Tuning a minibinder against the ribonuclease VapC

The starting design was a 91-residue minibinder that laid three strands and a few loops against a largely helical patch of the bacterial ribonuclease VapC. All structures and binding effects described here were predicted by computer, and none was measured.

Target sequence: MIHLDTSVLVDALTGPRRSARALRRAIEQGERILLSTLVVYEWLRGPRSDEELAAQEALFPRESAVAFGREEAALAATLYRAVRRPRGREIDLAVAACAITHGAQFWTLNSEDFRDVPELALFAPGGA

Starting binder: MKSSIVTYNPEFSDIAKEVLEEIEKRAKERGIEIKASQLRLNISRLSNGNLKFFFAYLGDKGDFFLGVEAPTAEEAIEEIYEELLEFFKKQ

Folding the sequences together gives this model.
């Protein structure tokens, strides 16, 4: 089970689509891919074309997005107090909380920004 | 193809199956092989009563994505398949 960060979703579905092949392999291997409603929010507020929105809806429907609910809010607050530099990371920590509460590995292009988050398992695409 | 249907709304699981099976059948009749694992379809209902079909083909040489608003599965199939054929011609 893999939770996508916004960075991977954007890099897979827009522009040069550098993450598209790795994402396709994870899907073909039967990995369950999750988005939180926070990632959906960050995705939808961006400058997306109709084709990019259709891609996201076909692969990762908003109806299947995992909610940022009461459990995630409590955990996100705990993470905020636990990390050294939480300011400006409120959304990142909230998304991480969604991954942790679902027992998912977290896939991000900014793995260094998340190494200090306790209990977060990072996904390494292409690792053996 | 039933093992590859990806819909997250149970109300539309029969419609999604119908669309994907017909797309695969038409492609096969044209000599185009599509593996069931390469197709994704999500369907939602719009406020105007129409359905929105979000279709994906995940190919080794490129991906194809399309959103179609249609009142019926048959109209969606026609539009999706027409656009998918154009995508294959550009391969």
């Amino acid at each position: 089970m893999i939770h996508l960060d916004t960075s991977v979703l954007v890099d897979a579905l827009t522009g040069p689509r550098r993450s598209a092949r790795a994402l396709r392999r994870a899907i073909e291997q039967g990995e369950r891919i999750l988005l939180s409603t926070l990632v959906v929010y960050e995705w939808l507020r961006g400058p997306r074309s109709d084709e990019e929105l259709a891609a996201q809806e076909a692969l990762f429907p908003r109806e299947s997005a995992v909610a940022f609910g009461r459990e995630e809010a409590a955990l996100a607050a705990t993470l905020y107090r636990a990390v050294r530099r939480p300011r400006g990371r409120e959304i990142d920590l909230a998304v991480a909380a969604c991954a942790i509460t679902h027992g998912a590995q977290f896939w991000t292009l900014n793995s260094e920004d998340f190494r200090d988050v306790p209990e977060l398992a990072l996904f390494a695409p292409g690792g053996a | 193809m039933k093992s590859s249907i990806v819909t997250y709304n149970p109300e539309f699981s029969d419609i999604a199956k119908e669309v994907l099976e017909e797309i695969e059948k038409r492609a096969k009749e044209r000599g185009i092989e599509i593996k069931a694992s390469q197709l994704r379809l999500n369907i939602s209902r719009l406020s105007n009563g129409n359905l929105k079909f979000f279709f994906a083909y995940l190919g080794d040489k490129g991906d194809f994505f399309l959103g179609v608003e249609a009142p019926t599965a048959e109209e969606a199939i026609e539009e999706i398949y027409e656009e998918l054929l154009e995508f294959f011609k550009k391969q």

On the binder's first strand, Arg40 rested on target Leu59, while Asn42 touched target Pro61 and hydrogen-bonded to the backbone of Glu57. The second strand presented Phe54 and Leu58, the latter against target Arg24, Ile27 and Leu59. The third strand contributed Phe65, and loops supplied Tyr8 and Asp60. Each mutant was made from, and compared with, the best design so far, called the incumbent.

The first mutant combined Phe54Tyr and Asp60Tyr. Binder Phe54 had packed on target Ala54, Glu57 and Ala58, while Asp60 had formed a salt bridge with target Arg24 but lain near the like-charged Glu28. The predicted verdict was an equivalent binder. Tyr54 kept the ring's contacts, and Tyr60 only grazed Arg24. Losing an attraction and a repulsion together may have evened out.

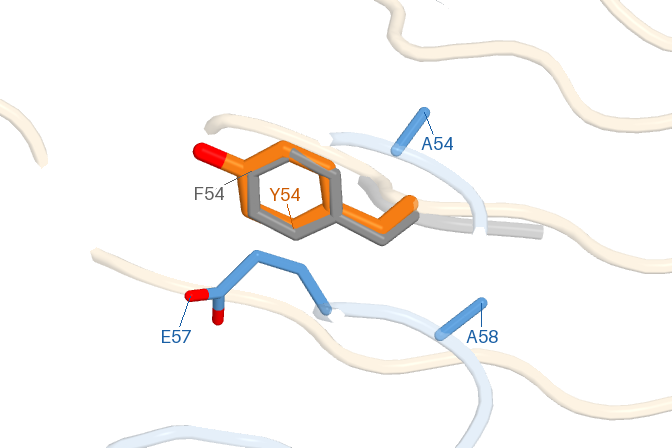
Phe54Tyr beside target Ala54, Glu57 and Ala58, with the old side chain gray, the new one orange and target residues blue. These views use one predicted model apiece and draw its polar contacts as dashes; a bond that most other predictions lack is treated as absent in the text.

Phe65Tyr altered a ring that lay on target Ala55 and Leu59. Predicted binding stayed about where it was. Tyrosine covered the same residues, its hydroxyl apparently adding little, and binder Leu58 lost touch with target Ile27.

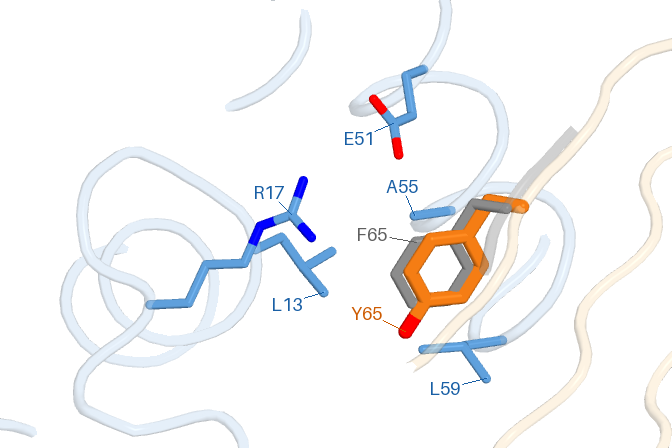
Phe65Tyr with target Arg17, Glu51, Ala55 and Leu59.

Phe54Arg and Asp60Gly together removed the ring on the target helix and the salt bridge to Arg24. The mutant's predicted affinity sank far below the incumbent's, and no reliable bound arrangement emerged. Arginine may have suited the alanine-rich surface poorly, or glycine may have loosened the loop; the effects could not be separated.

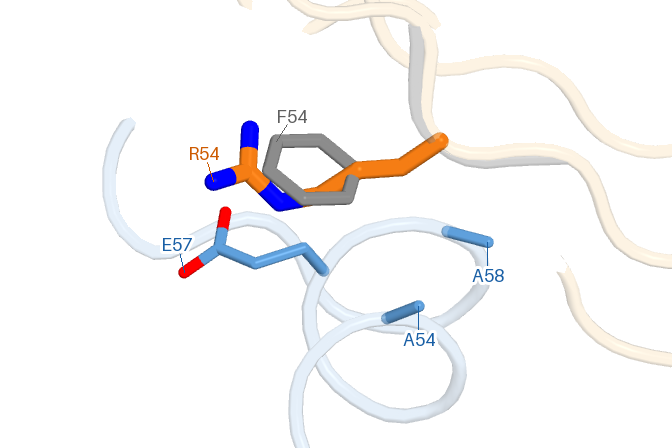
Phe54Arg, overlaid on the earlier design's pose, with target Ala54, Glu57 and Ala58.

Asn42Tyr and Phe54Leu replaced the amide bonded to target Glu57 and the ring beside it. With these, the binder was expected to grip far worse, and it could not be placed with confidence. Losing the hydrogen bond or trading a flat ring for a branched chain could each have been responsible.

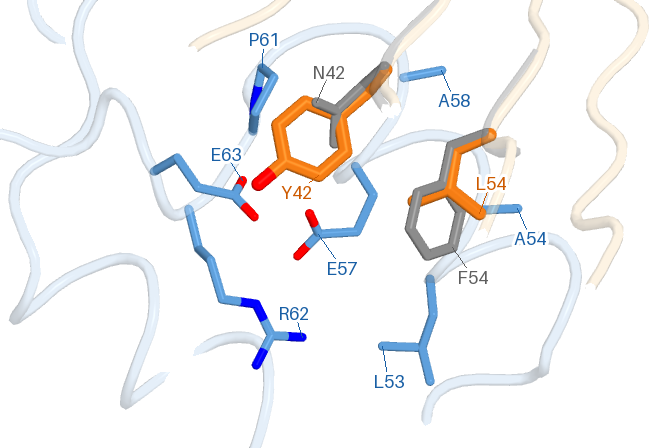
Asn42Tyr and Phe54Leu, overlaid on the earlier design's pose, near target Ala54, Glu57, Ala58 and Pro61.

Tyr8Met came with Phe54Ile. Binder Tyr8 had rested on target Pro61 and Ser64, and Phe54 on the helix around Ala58. According to the structural model, the pair greatly decreased binding, leaving the pose uncertain. A branched side chain at 54 was again a suspect, though methionine could have contributed.

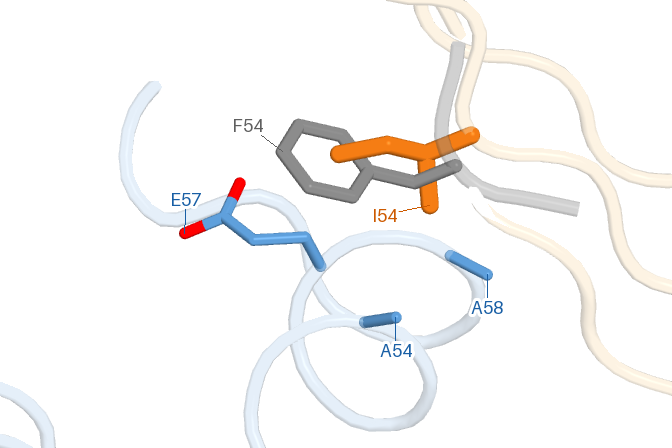
Phe54Ile with target Ala54, Glu57 and Ala58.

Phe54Ala, made alone, cut the ring that faced target Ala54, Glu57 and Ala58 back to a methyl group. The change was predicted to help binding, and this mutant became the incumbent. The alanine still touched Glu57 and Ala58, and the backbone of binder Leu58 and Gly59 now hydrogen-bonded to target Arg24. Binder Asn42 switched its hydrogen bond from the Glu57 backbone to target Glu63, while Leu58 left Ile27. A smaller side chain probably let the sheet settle into a position that allowed these bonds.

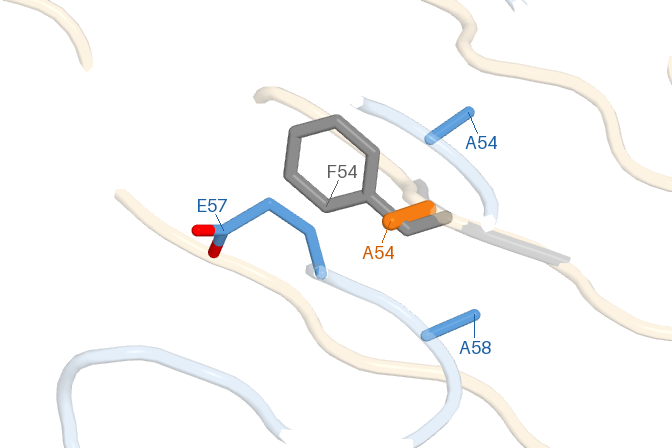
Phe54Ala with target Ala54, Glu57 and Ala58.

Arg40Phe replaced a first-strand residue that, in the new incumbent, leaned on target Ala58. The computed verdict was an impaired binder. Phe40 reached target Ile27, Ala58 and Leu59, binder Ala56 met Leu59, and Phe65 shifted from Leu59 toward Glu51. However, the hydrogen bonds from Asn42 to Glu63 and from the Leu58 backbone to Arg24 disappeared. The added nonpolar packing seemingly came at the cost of a better polar fit.

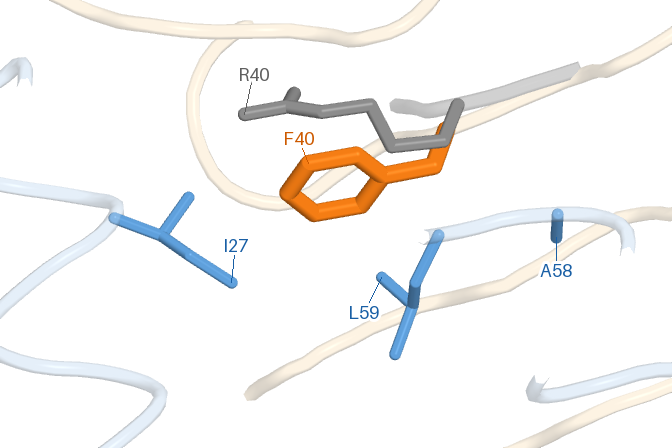
Arg40Phe with target Ile27, Ala58 and Leu59.

Ala54Leu was paired with Gly59Asp. Binder Ala54 had touched target Glu57 and Ala58, and the Gly59 backbone had bonded to Arg24. Modelled binding got far worse, with no trustworthy pose. Leucine might have crowded the helix, or aspartate might have disturbed a backbone shape that glycine allowed.

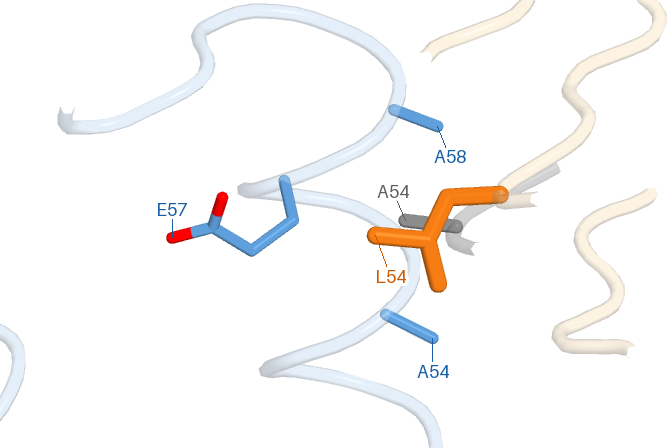
Ala54Leu, from the double mutant, with target Ala54, Glu57 and Ala58.

Ala54Leu was then tried alone, at the same contact with target Glu57 and Ala58. Predicted affinity fell far below the incumbent's, again without a dependable pose. Leucine therefore sufficed for the loss, and it may also have accounted for the earlier mutants containing it. Size alone was not the explanation, since phenylalanine and tyrosine had been accommodated. More likely, a methyl group or flat ring could lie against this helix where a branched chain could not.

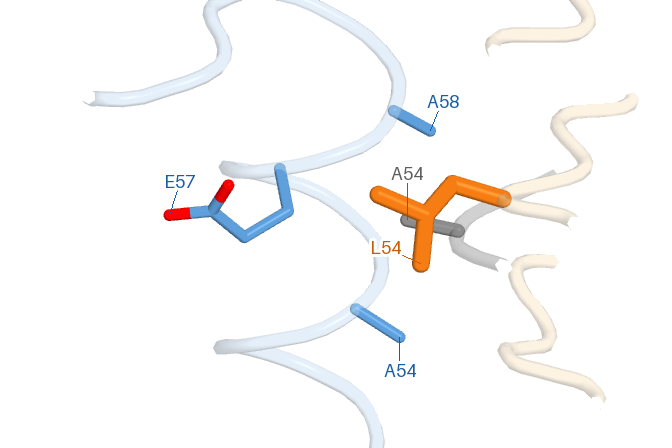
Ala54Leu, as a single replacement, with target Ala54, Glu57 and Ala58.

Val6Thr and Tyr8Pro changed the loop near the binder's amino terminus. Val6 had made no lasting target contact, whereas Tyr8 had packed on target Pro61 and Ser64. With both replacements, the binder was predicted to grip better, and it became the incumbent, retaining Phe54Ala. Thr6 made no steady contact either, Pro8 touched only Pro61, and binder Ala54 gained a contact with target Ala54. Proline may have stiffened the loop or allowed a closer approach, but neither replacement was tested alone.

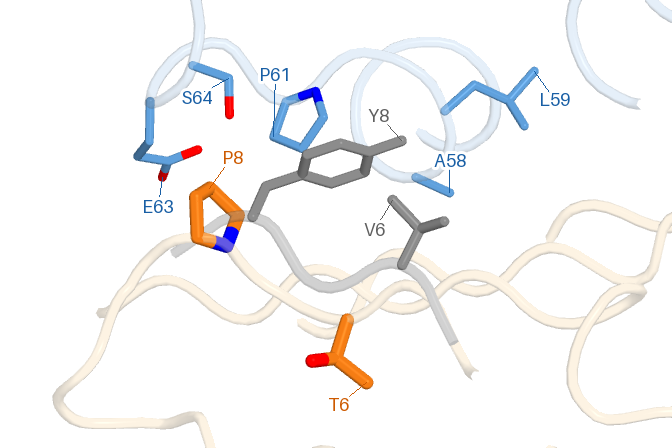
Val6Thr and Tyr8Pro near target Pro61, Glu63 and Ser64.

Ser44Thr was combined with Phe65Tyr. Binder Ser44, on the first strand, had just brushed target Glu63, and Phe65 had covered Ala55 and Leu59. In the structural model, binding was essentially unaffected. Both new residues kept those contacts, as might be expected of close chemical relatives, although binder Leu58 stopped packing on target Arg24.

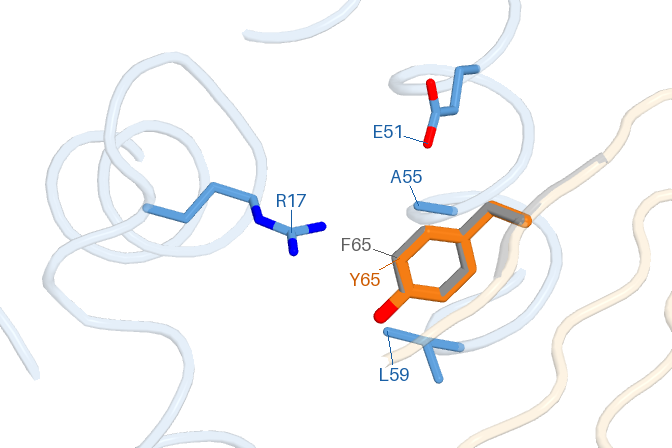
Phe65Tyr with target Arg17, Glu51, Ala55 and Leu59.

Ile5Val and Ser44Thr altered a loop residue without a stable target contact and the serine skimming target Glu63. The pair was neutral for predicted binding. Val5 remained unengaged and Thr44 marginal, so moving methyl groups around this fringe probably mattered little.

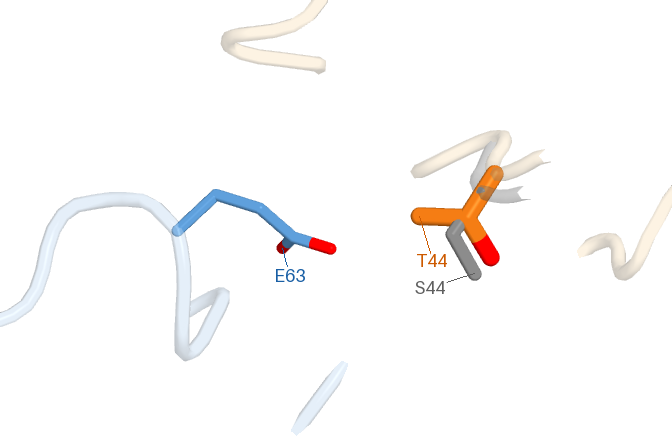
Ser44Thr, from the mutant with Ile5Val, beside target Glu63.

Ser44Thr next accompanied Glu82Lys. Ser44 had scarcely reached target Glu63, and Glu82, in the binder's second helix, had no persistent partner on the target. The predicted verdict was an equivalent binder. Thr44 still only grazed Glu63, and Lys82 found no partner, which likely explained why the charge reversal went unnoticed.

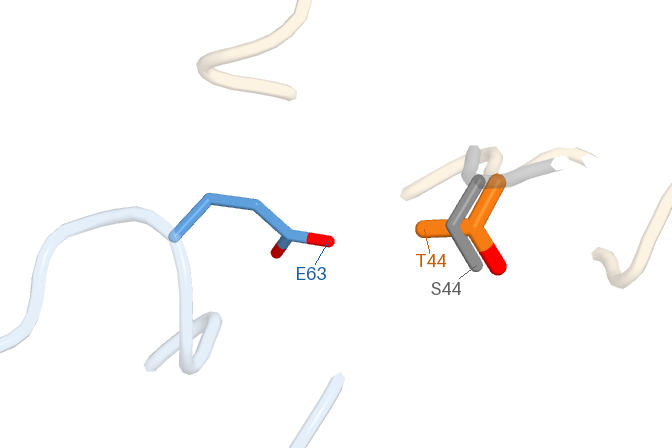
Ser44Thr, from the mutant with Glu82Lys, beside target Glu63.

Asp63Glu and Phe65Tyr both lay on the third strand. Binder Asp63 had formed a salt bridge with target Arg24, and Phe65 had rested on Ala55 and Leu59. Computed binding stayed about the same. The longer acid kept the bridge, and tyrosine kept the packing. Binder Leu58 traded its packing and backbone bond with Arg24 for contact with Ile27, while Asn42 traded target Glu63 for the Glu57 backbone. These exchanges may have roughly cancelled.

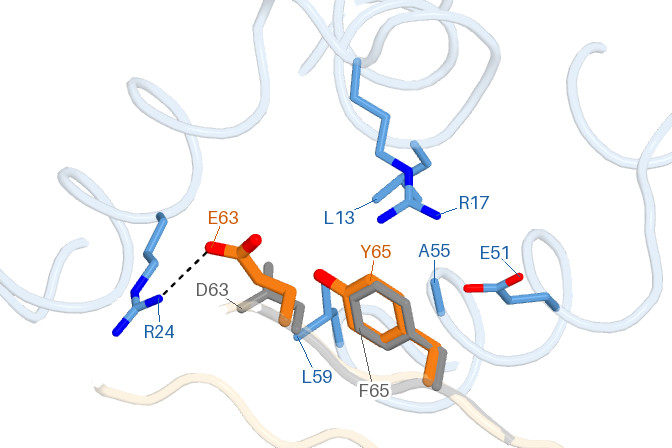
Asp63Glu and Phe65Tyr with target Arg24, Ala55 and Leu59.

Ser44Thr was also made alone, at its faint contact with target Glu63. Predicted affinity remained level with the incumbent's. Threonine touched Glu63 just as lightly, suggesting that its extra methyl had little to pack against.

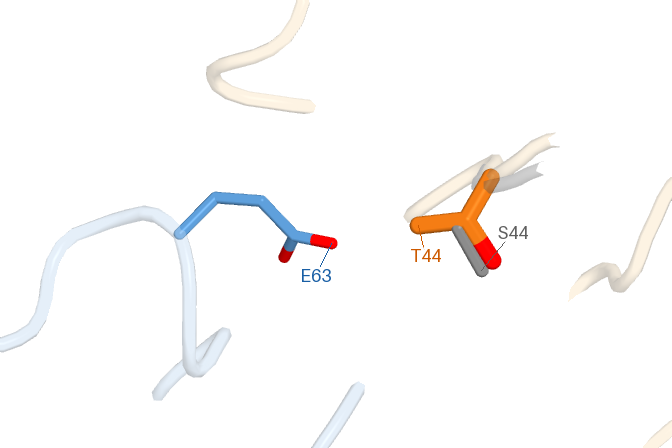
Ser44Thr, as a single replacement, beside target Glu63.

Phe65Tyr alone revisited the ring on target Ala55 and Leu59, now in the background carrying Thr6, Pro8 and Ala54. The binder was expected to grip about the same. Tyrosine preserved both contacts, so the ring, with or without a hydroxyl, appeared to do the work.

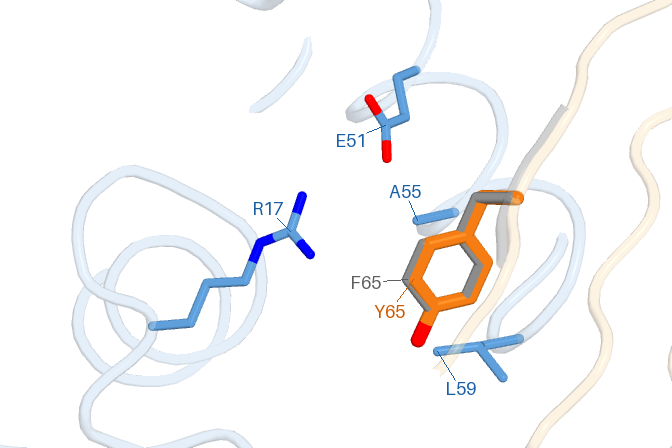
Phe65Tyr, as a single replacement, with target Arg17, Glu51, Ala55 and Leu59.

The best design overall carried Val6Thr, Tyr8Pro and Phe54Ala. It was predicted to bind far better than the starting design, with a confidently modelled interface.

Final binder: MKSSITTPNPEFSDIAKEVLEEIEKRAKERGIEIKASQLRLNISRLSNGNLKFAFAYLGDKGDFFLGVEAPTAEEAIEEIYEELLEFFKKQ

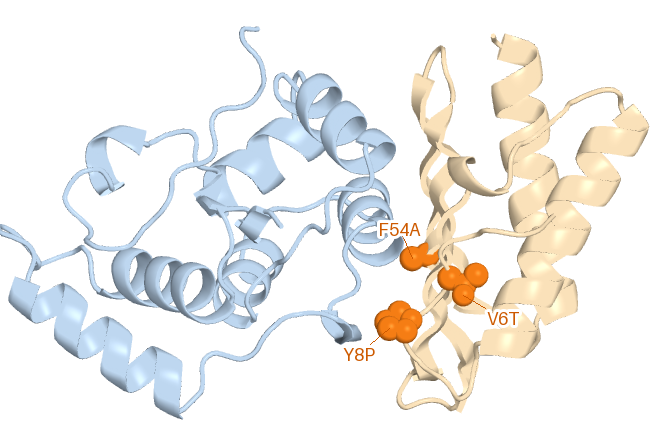
The final complex, with the target pale blue, the binder pale orange and side chains differing from the start as orange spheres.

The predictions favored a sheet lying close against the target helix that carried Ala54, Glu57 and Ala58. Opposite these, binder position 54 did best as alanine and tolerated a flat aromatic ring. Position 65 accepted phenylalanine or tyrosine over target Ala55 and Leu59, with binder Leu58 also covering Leu59. Polar contacts flanked this patch. On one side, target Arg24 engaged the backbone of binder residues 58 and 59 and an acid at 63, either aspartate or glutamate. On the other, binder Asn42 hydrogen-bonded to target Glu57 and Glu63, while Pro8, favored together with Thr6, rested on Pro61. Binder positions 5, 44 and 82 were indifferent to the replacements tried. The predictions argued against phenylalanine in place of Arg40 and strongly against leucine at 54, and they cast suspicion on isoleucine and arginine there, which were tested only alongside other replacements.